# Antibody replacements against an SRPBCC family protein

The antibody covers the C-terminal helix and tail of its target, an SRPBCC family protein from Mycobacteriales, along with a neighbouring helix and nearby loops. Much of this surface is polar or charged.

Target sequence: MCAMSLGYVPVTVESTCRTSAATAMEVIAPIDLPTIFTGMGPLPAVREVRDQSGPWDTAGNTRTVVLSDGSTAREELTGYTRARHFSYELTEFTGTMRRLVAKVDGEWTFTPAGRNSLVRWTYSFFPHPGRTRLVRYIVAPLWRRYATATLARAIREAEQATV

Starting antibody Fv: VH: QVQLVQSGAEVKKPGSSVKVSCKASGGTVTFSAVHWVRQAPGQGLEWMGGITLSDGETDYNQRFKGRVTITADESTSTAYMELSSLRSEDTAVYYCARRASEEGEEEDVTYWGQGTLVTVSS VL: DIVMTQTPLSLSVTPGQPASISCRSSQSVTRTSGRSYLHWYLQKPGQSPQLLIYFASRRASGVPDRFSGSGSGTDFTLKISRVEAEDVGVYYCMQALRGPRTFGQGTKLEIK

Structure prediction before any mutation:
């Protein structure tokens, strides 16, 4: 189906990780967000995570993501299947994102690829009415570059895990 | 079966350098990183540094103040650790440890070399 | 550097009995996400170290289920539910949260 007819704007990035899918996910799902979201141009870094309700391996847990520009969002882990997949939802944005989107859905998948794994991250914006073109043609391309760099940092963490 | 084979024991004089190799053989695995850990006689383990194989980035224990250089040659599946300006307190067994993934396997495995004794004496 | 302190430094256990080893860090080694960058290693006599437990509680491939790890923040525990002769050696905890990675002093486990 053509992405232009959808009511949301997905951005997918992917890259190869030199670990098993299980190891990649085990490192990436609970990763310390500030270490991988370091900011890019107008897009803020993650400063910290607050009020995490439990381990980031159980659907239903929530936390508050605090960005370097002072804005926040609420994150809920919505799915978790070891070695395969986790998903989350971002809502209650403050700052600029509040005016652009109602929510974001995130999904990470981990697929065996020979001796490696393929890590795919889909970040789907759900724009407010009248904001879809701005999000699709301005925000999403910027986000794709940031997400590509962020994915590389996440994979680096997985590839450096344990001695 | 995957094996990490390190170069043989060495006797070195203070002020010299040593370069220890760690070669992977056997099996069909992909390594993600190599770490070097040493153990002085009768003592515990000390992390020296590591290299991430996908991008060649290194991370060193600053306790060694630039005396350690870690490299890898993927074409030969060999990693190296060079320690310069040797002192008697550098006498230790030097281990490489490598993390690997294998096609069809769910979990990665950490392999350790057999260790290389480096003795520094005058 | 994060200092890792193990207790006891030596432990003598009758076969079949439980053993417990404590590891304390000078700073938290647990990220806000809940991930603890704390690993356990066993070095059997005359052998290279081997990974037992990673991320505080995950058993490495091939490690028997009588080994378990727990803890968070600055306090971690390795337990062996029933010690066997093959468990003799020196146990090390290691943190991988902050550079440099640092090991505890080791805990020598012996059979009575």
């Amino acid at each position: 189906m053509c992405a232009m007819s959808l009511g949301y704007v997905p951005v997918t990035v992917e890259s190869t990780c030199r670990t098993s899918a299980a190891t990649a996910m085990e490192v990436i799902a609970p990763i310390d967000l500030p270490t991988i979201f370091t900011g890019m141009g107008p897009l803020p870094a993650v400063r910290e995570v607050r009020d995490q309700s439990g381990p980031w391996d159980t659907a239903g847990n929530t936390r508050t993501v605090v960005l370097s520009d002072g804005s926040t969002a609420r994150e809920e882990l919505t799915g978790y299947t070891r070695a395969r997949h986790f998903s989350y939802e971002l809502t209650e944005f403050t700052g600029t994102m509040r005016r652009l989107v109602a929510k974001v859905d995130g999904e990470w998948t981990f697929t065996p690829a020979g001796r490696n794994s393929l890590v795919r991250w889909t970040y789907s914006f759900f724009p407010h009415p009248g904001r879809t073109r701005l999000v699709r043609y301005i925000v999403a391309p910027l986000w794709r570059r940031y997400a590509t760099a962020t994915l590389a940092r996440a994979i680096r963490e997985a590839e450096q895990a344990t001695v | 079966q995957v094996q990490l084979v390190q170069s043989g024991a060495e006797v070195k004089k203070p002020g010299s350098s040593v370069k220890v190799s760690c070669k992977a053989s056997g099996g069909t695995v992909t390594f993600s990183a190599v770490h070097w850990v040493r153990q002085a006689p009768g003592q515990g383990l000390e992390w020296m540094g590591g290299i991430t194989l996908s991008d060649g980035e290194t991370d060193y224990n600053q306790r060694f103040k630039g005396r350690v250089t870690i490299t890898a040659d993927e074409s030969t599946s060999t990693a190296y650790m060079e320690l310069s300006s040797l002192r008697s307190e550098d006498t230790a067994v030097y281990y490489c440890a490598r993390r690997a993934s294998e096609e069809g396997e769910e979990e990665d495995v950490t392999y350790w070399g057999q260790g290389t004794l480096v003795t520094v004496s005058s | 550097d994060i200092v890792m302190t193990q207790t006891p430094l030596s432990l003598s256990v009758t076969p079949g009995q439980p053993a417990s080893i404590s590891c304390r860090s000078s700073q938290s080694v647990t990220r806000t996400s809940g991930r603890s960058y704390l690993h356990w290693y066993l070095q059997k006599p005359g052998q290279s170290p081997q990974l037992l437990i990673y991320f505080a509680s995950r058993r490495a491939s091939g490690v028997p289920d009588r080994f378990s790890g727990s803890g968070s923040g600055t306090d971690f525990t390795l337990k062996i539910s029933r010690v066997e002769a093959e468990d003799v050696g020196v146990y090390y905890c290691m943190q991988a949260l902050r550079g440099p990675r640092t090991f505890g002093q080791g805990t020598k486990l012996e059979i009575k």

Every structure and binding outcome here comes from computation, and none from measurement. HC and LC mark the antibody's heavy and light chains, each numbered sequentially. Each mutant is built on the current lead, initially the starting antibody, and compared with it.

## HC R99L and LC R101Y

Q: What happens when these arginines become leucine and tyrosine?

A: The mutant is predicted to bind far worse and is set aside. In the current lead, HC R99 hydrogen-bonds to target T23 and T162, and LC R101 to the backbone of target Q160. Losing these bonds may loosen the hold on the target's C-terminal end, but the mutant cannot be placed reliably, and neither replacement can be blamed alone.

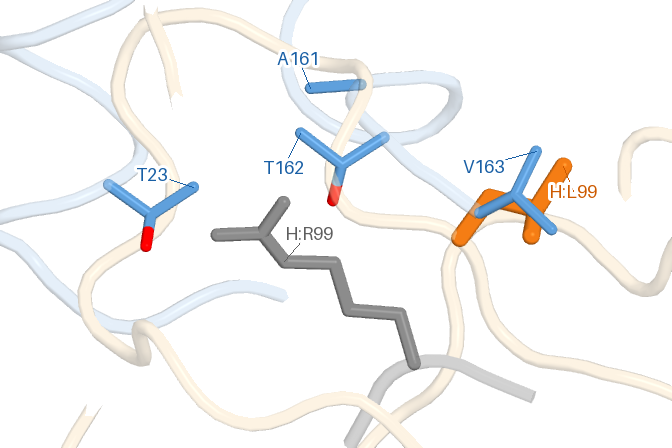
HC R99L overlaid on the earlier design's pose, with the old side chain gray, the new one orange, and target T23, A161, T162 and V163 blue. These views use one predicted model apiece and draw its polar contacts as dashes; the text goes by what most predictions agree on, which may be fewer bonds.

## HC S32R

Q: How does arginine fare at this CDR-H1 position?

A: Computed binding goes down sharply, so serine stays. HC S32 lies against target R18 and E159 and hydrogen-bonds to the latter's backbone. The mutant's placement is uncertain, but a long, positive side chain would plausibly crowd this spot and repel target R18.

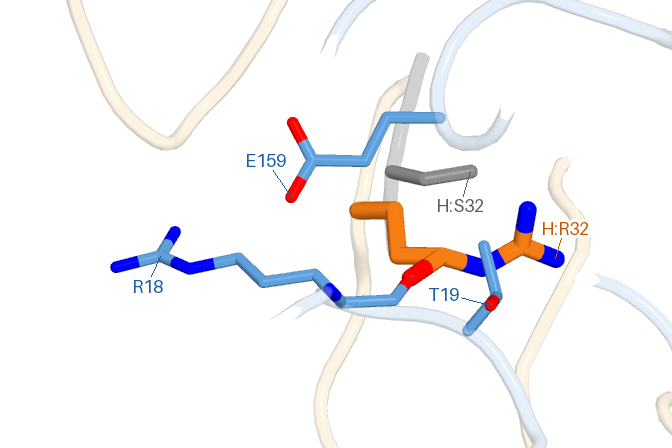
HC S32R with target R18, T19 and E159.

## HC A33S and LC S33G

Q: What comes of adding a serine to CDR-H1 and removing one from CDR-L1?

A: Predicted binding is stronger, and this mutant becomes the current lead. HC A33 only grazes target E159, whereas serine hydrogen-bonds to its backbone. LC S33 gives up bonds to target P30 and Q52, while the glycine makes a main-chain bond with target W56 and the backbone of LC T32 takes over target Q52. Glycine's flexibility may help the loop settle, though this mutant cannot separate the replacements.

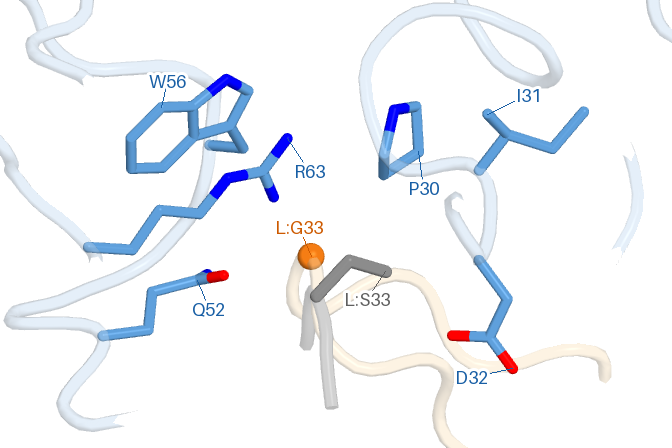
LC S33G with target P30, D32, Q52 and W56.

## LC R31N

Q: What does asparagine do in place of this CDR-L1 arginine?

A: It is predicted to strengthen binding and is carried forward. LC R31 forms salt bridges with target D32 and E157. Asparagine loses them, but still rests against target D32 and hydrogen-bonds to the backbone of target P30. Elsewhere, LC R35 gains a salt bridge to target E26, and HC D108 a hydrogen bond to target T23. A short amide seems to suit this target loop better than a long, charged side chain.

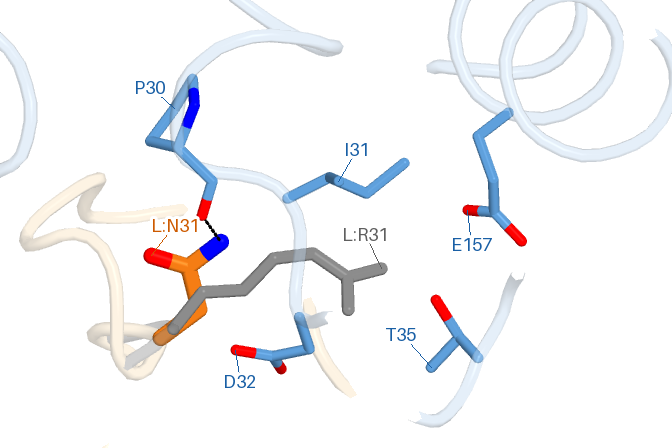
LC R31N with target P30, D32 and E157.

## LC R58N

Q: How does the same replacement play out in CDR-L2?

A: Predicted binding is about the same, and the current lead stands. LC R58 forms a salt bridge with target E26 but also sits near the positive target R82. Asparagine hardly reaches target E26, so the lost attraction and relieved repulsion may cancel.

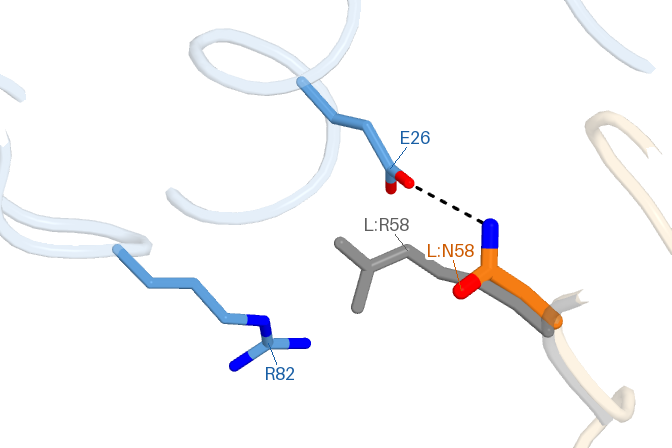
LC R58N with target E26 and R82.

## HC S54Y and LC N31I

Q: What if these small polar residues become tyrosine and isoleucine?

A: Predicted binding is much weaker, and neither is kept. In CDR-H2, HC S54 hydrogen-bonds to target E159. Tyrosine bonds to that residue through its own backbone, adds a bond to target S15, and lies against target A152 and I155. LC I31 touches target I31 and D32 but lacks asparagine's bond to target P30. The neighbouring LC T32 and G33 also lose their bonds to target D32 and W56. Disrupting this CDR-L1 network may outweigh the added packing, although the tyrosine could also be responsible.

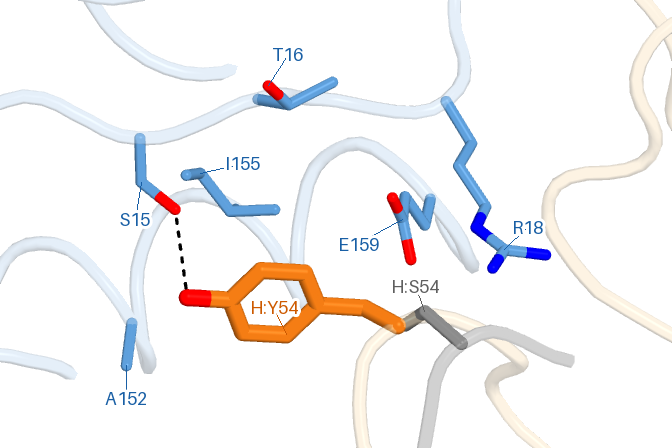
HC S54Y with target S15, A152, I155 and E159.

## LC H39I

Q: What is the effect of isoleucine at the end of CDR-L1?

A: Computed binding holds steady, and histidine stays. Either residue makes only glancing contact with target T162, so there appears to be little to lose or gain.

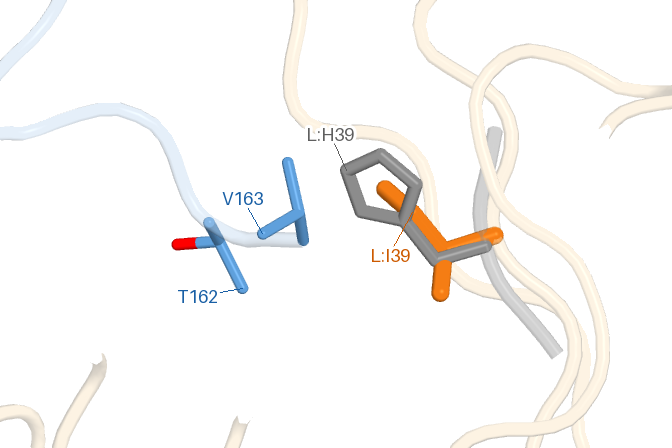
LC H39I with target T162 and V163.

## HC E103A

Q: What follows from trimming this CDR-H3 glutamate to alanine?

A: The mutant is predicted to bind about as well and is not adopted. Glutamate rests against target G114 without forming a salt bridge, and alanine touches target G114 and R115. The charge seems dispensable.

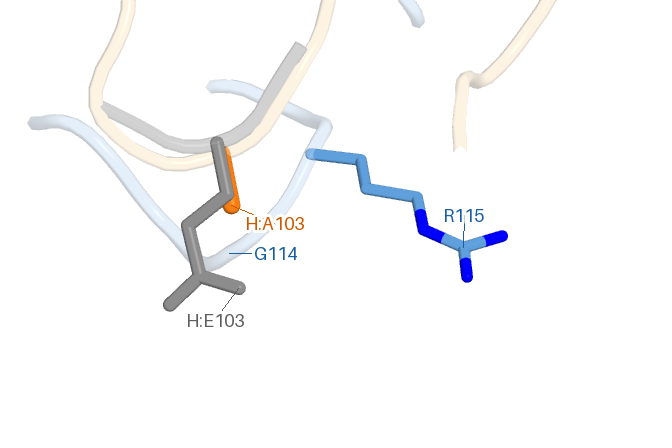
HC E103A with target G114 and R115.

## HC S33A

Q: What happens when this CDR-H1 serine returns to alanine?

A: Predicted binding is essentially unchanged, and the current lead keeps serine. Alanine loses the bond to the backbone of target E159 and only brushes target E159 and Q160. That bond apparently adds little, which points to LC S33G as the likelier source of the earlier paired gain.

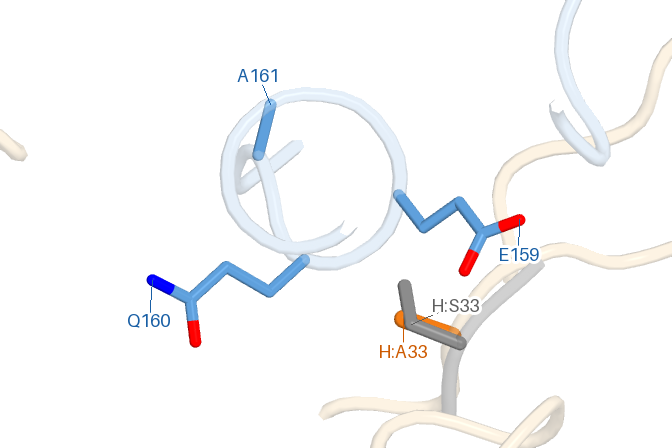
HC S33A with target E159, Q160 and A161.

## HC V29W

Q: How does tryptophan compare with this CDR-H1 valine?

A: Computed binding stays level, so valine remains. Both side chains merely skim target R115, and the larger ring finds no substantial contact of its own.

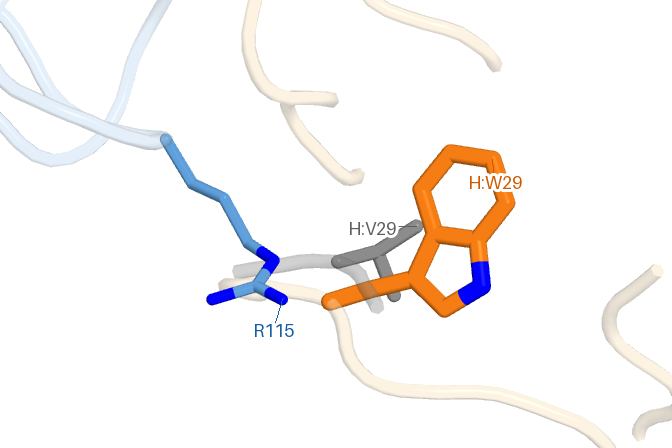
HC V29W with target R115.

## LC R35L

Q: What does leucine do in place of this CDR-L1 arginine?

A: The mutant is predicted to bind better and becomes the current lead. Leucine keeps arginine's packing against target E26 and P30 but loses the salt bridge to the glutamate. Nearby, LC Y37 gains a hydrogen bond to target E157, and LC T32 settles against target D32. Covering the nonpolar proline may matter more here than pairing charges, and the neighbours' new contacts may contribute.

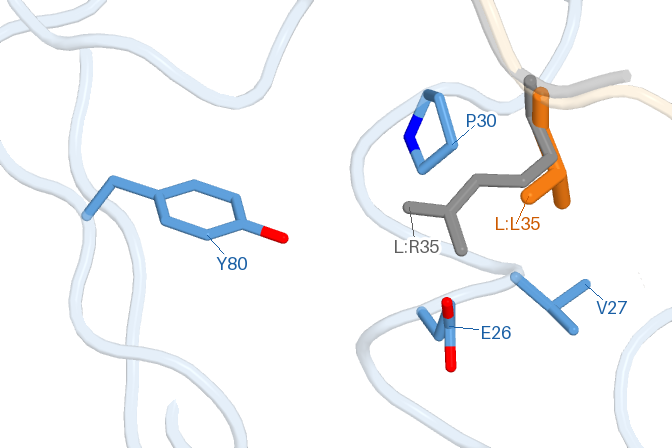
LC R35L with target E26, V27, P30 and Y80.

## HC S33R

Q: What if this CDR-H1 serine grows into an arginine?

A: Predicted binding is much the same, and serine is retained. Arginine trades the bond to the backbone of target E159 for one to the backbone of target Q160, against which it also lies. Meanwhile HC S32 and T52 lose their bonds to target E159 and Q160, so gains and losses may balance.

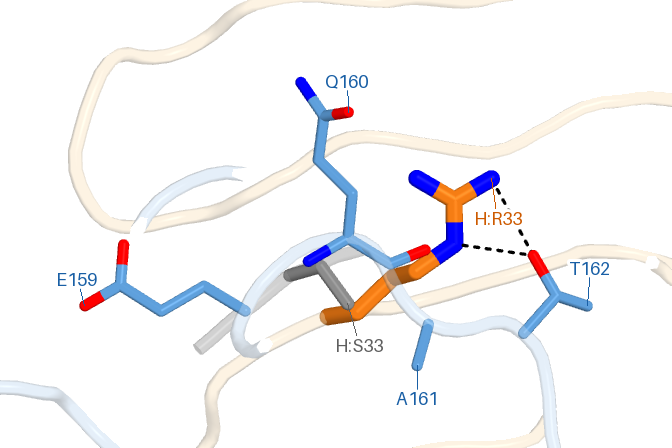
HC S33R with target E159, Q160, A161 and T162.

## HC R99N

Q: How does asparagine fare at this CDR-H3 position?

A: Computed binding scarcely moves, and the current lead is unchanged. Asparagine loses arginine's packing against target T162 but preserves the hydrogen bond to it. A neutral polar group therefore seems sufficient, something the leucine tried earlier cannot supply.

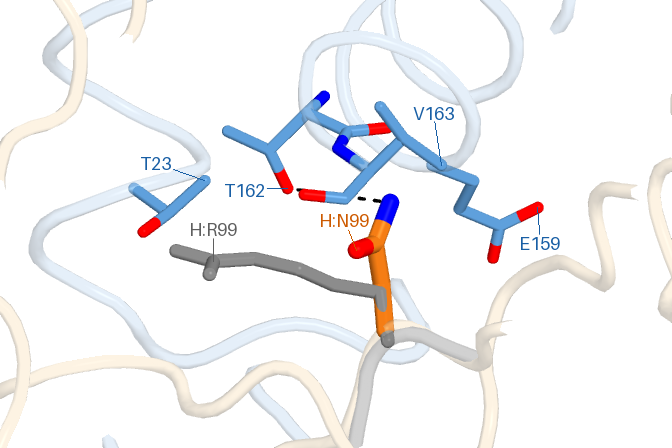
HC R99N with target T23, E159, T162 and V163.

## HC T30S and LC H39K

Q: What comes of pairing serine in CDR-H1 with lysine in CDR-L1?

A: The pair is predicted to weaken binding and is dropped. HC T30 lies against target R18 and R115, while serine keeps only the latter and adds a hydrogen bond to target N116. Lysine reproduces the contacts LC H39 now makes, bonding to the backbone of target A161 and touching target T162. The cost could lie in the lost packing or in burying a charge, and the contacts do not settle which.

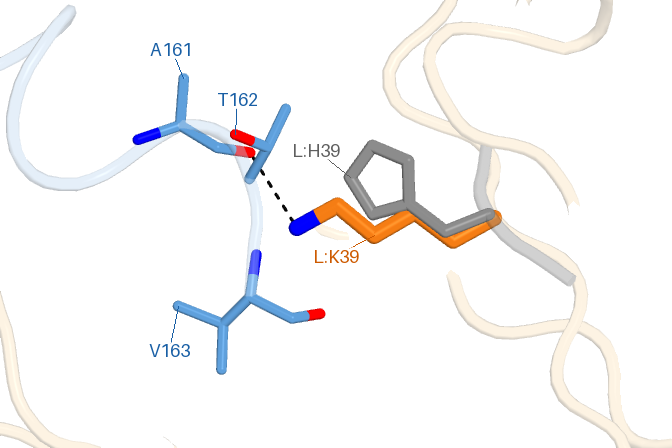
LC H39K with target A161, T162 and V163.

## HC A33S with LC R31N, S33G and R35L

The best design overall carries these replacements. It is predicted to bind far better than the starting antibody, and its interface is modelled with confidence.

Final sequence: VH: QVQLVQSGAEVKKPGSSVKVSCKASGGTVTFSSVHWVRQAPGQGLEWMGGITLSDGETDYNQRFKGRVTITADESTSTAYMELSSLRSEDTAVYYCARRASEEGEEEDVTYWGQGTLVTVSS VL: DIVMTQTPLSLSVTPGQPASISCRSSQSVTNTGGLSYLHWYLQKPGQSPQLLIYFASRRASGVPDRFSGSGSGTDFTLKISRVEAEDVGVYYCMQALRGPRTFGQGTKLEIK

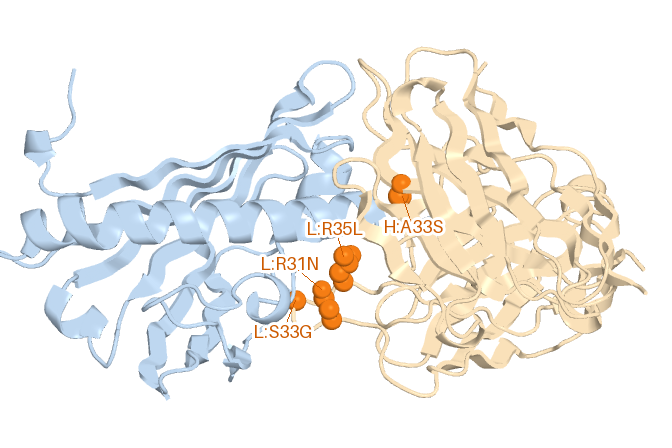
The whole final complex, with the target pale blue, the antibody pale orange, and side chains that differ from the start as orange spheres.

## What this target wants from a binder

Along target P30, D32 and W56, the predictions favor a CDR-L1 built on backbone bonds and close packing: a short amide at LC 31, glycine at LC 33 and a nonpolar leucine at LC 35. The arginine salt bridges at LC 31 and 35 appear expendable.

Near target R18 and E159, they favor keeping the small polar HC T30, S32 and S54. At the target's C-terminal end, a hydrogen-bonding side chain at HC 99, either arginine or asparagine, meets target T162, while LC R101 bonds to the backbone of target Q160. Untested positions also carry the modelled interface: the acidic HC D55 and E74 pair with target R156 and R18, HC D108 bonds to target S20, and the aromatic LC Y41, Y54 and F55 line the tail.

The predictions argue against arginine at HC 32 and against the pairs HC R99L with LC R101Y, HC S54Y with LC N31I, and HC T30S with LC H39K. Extra bulk at HC 29 or 33 brings no predicted benefit.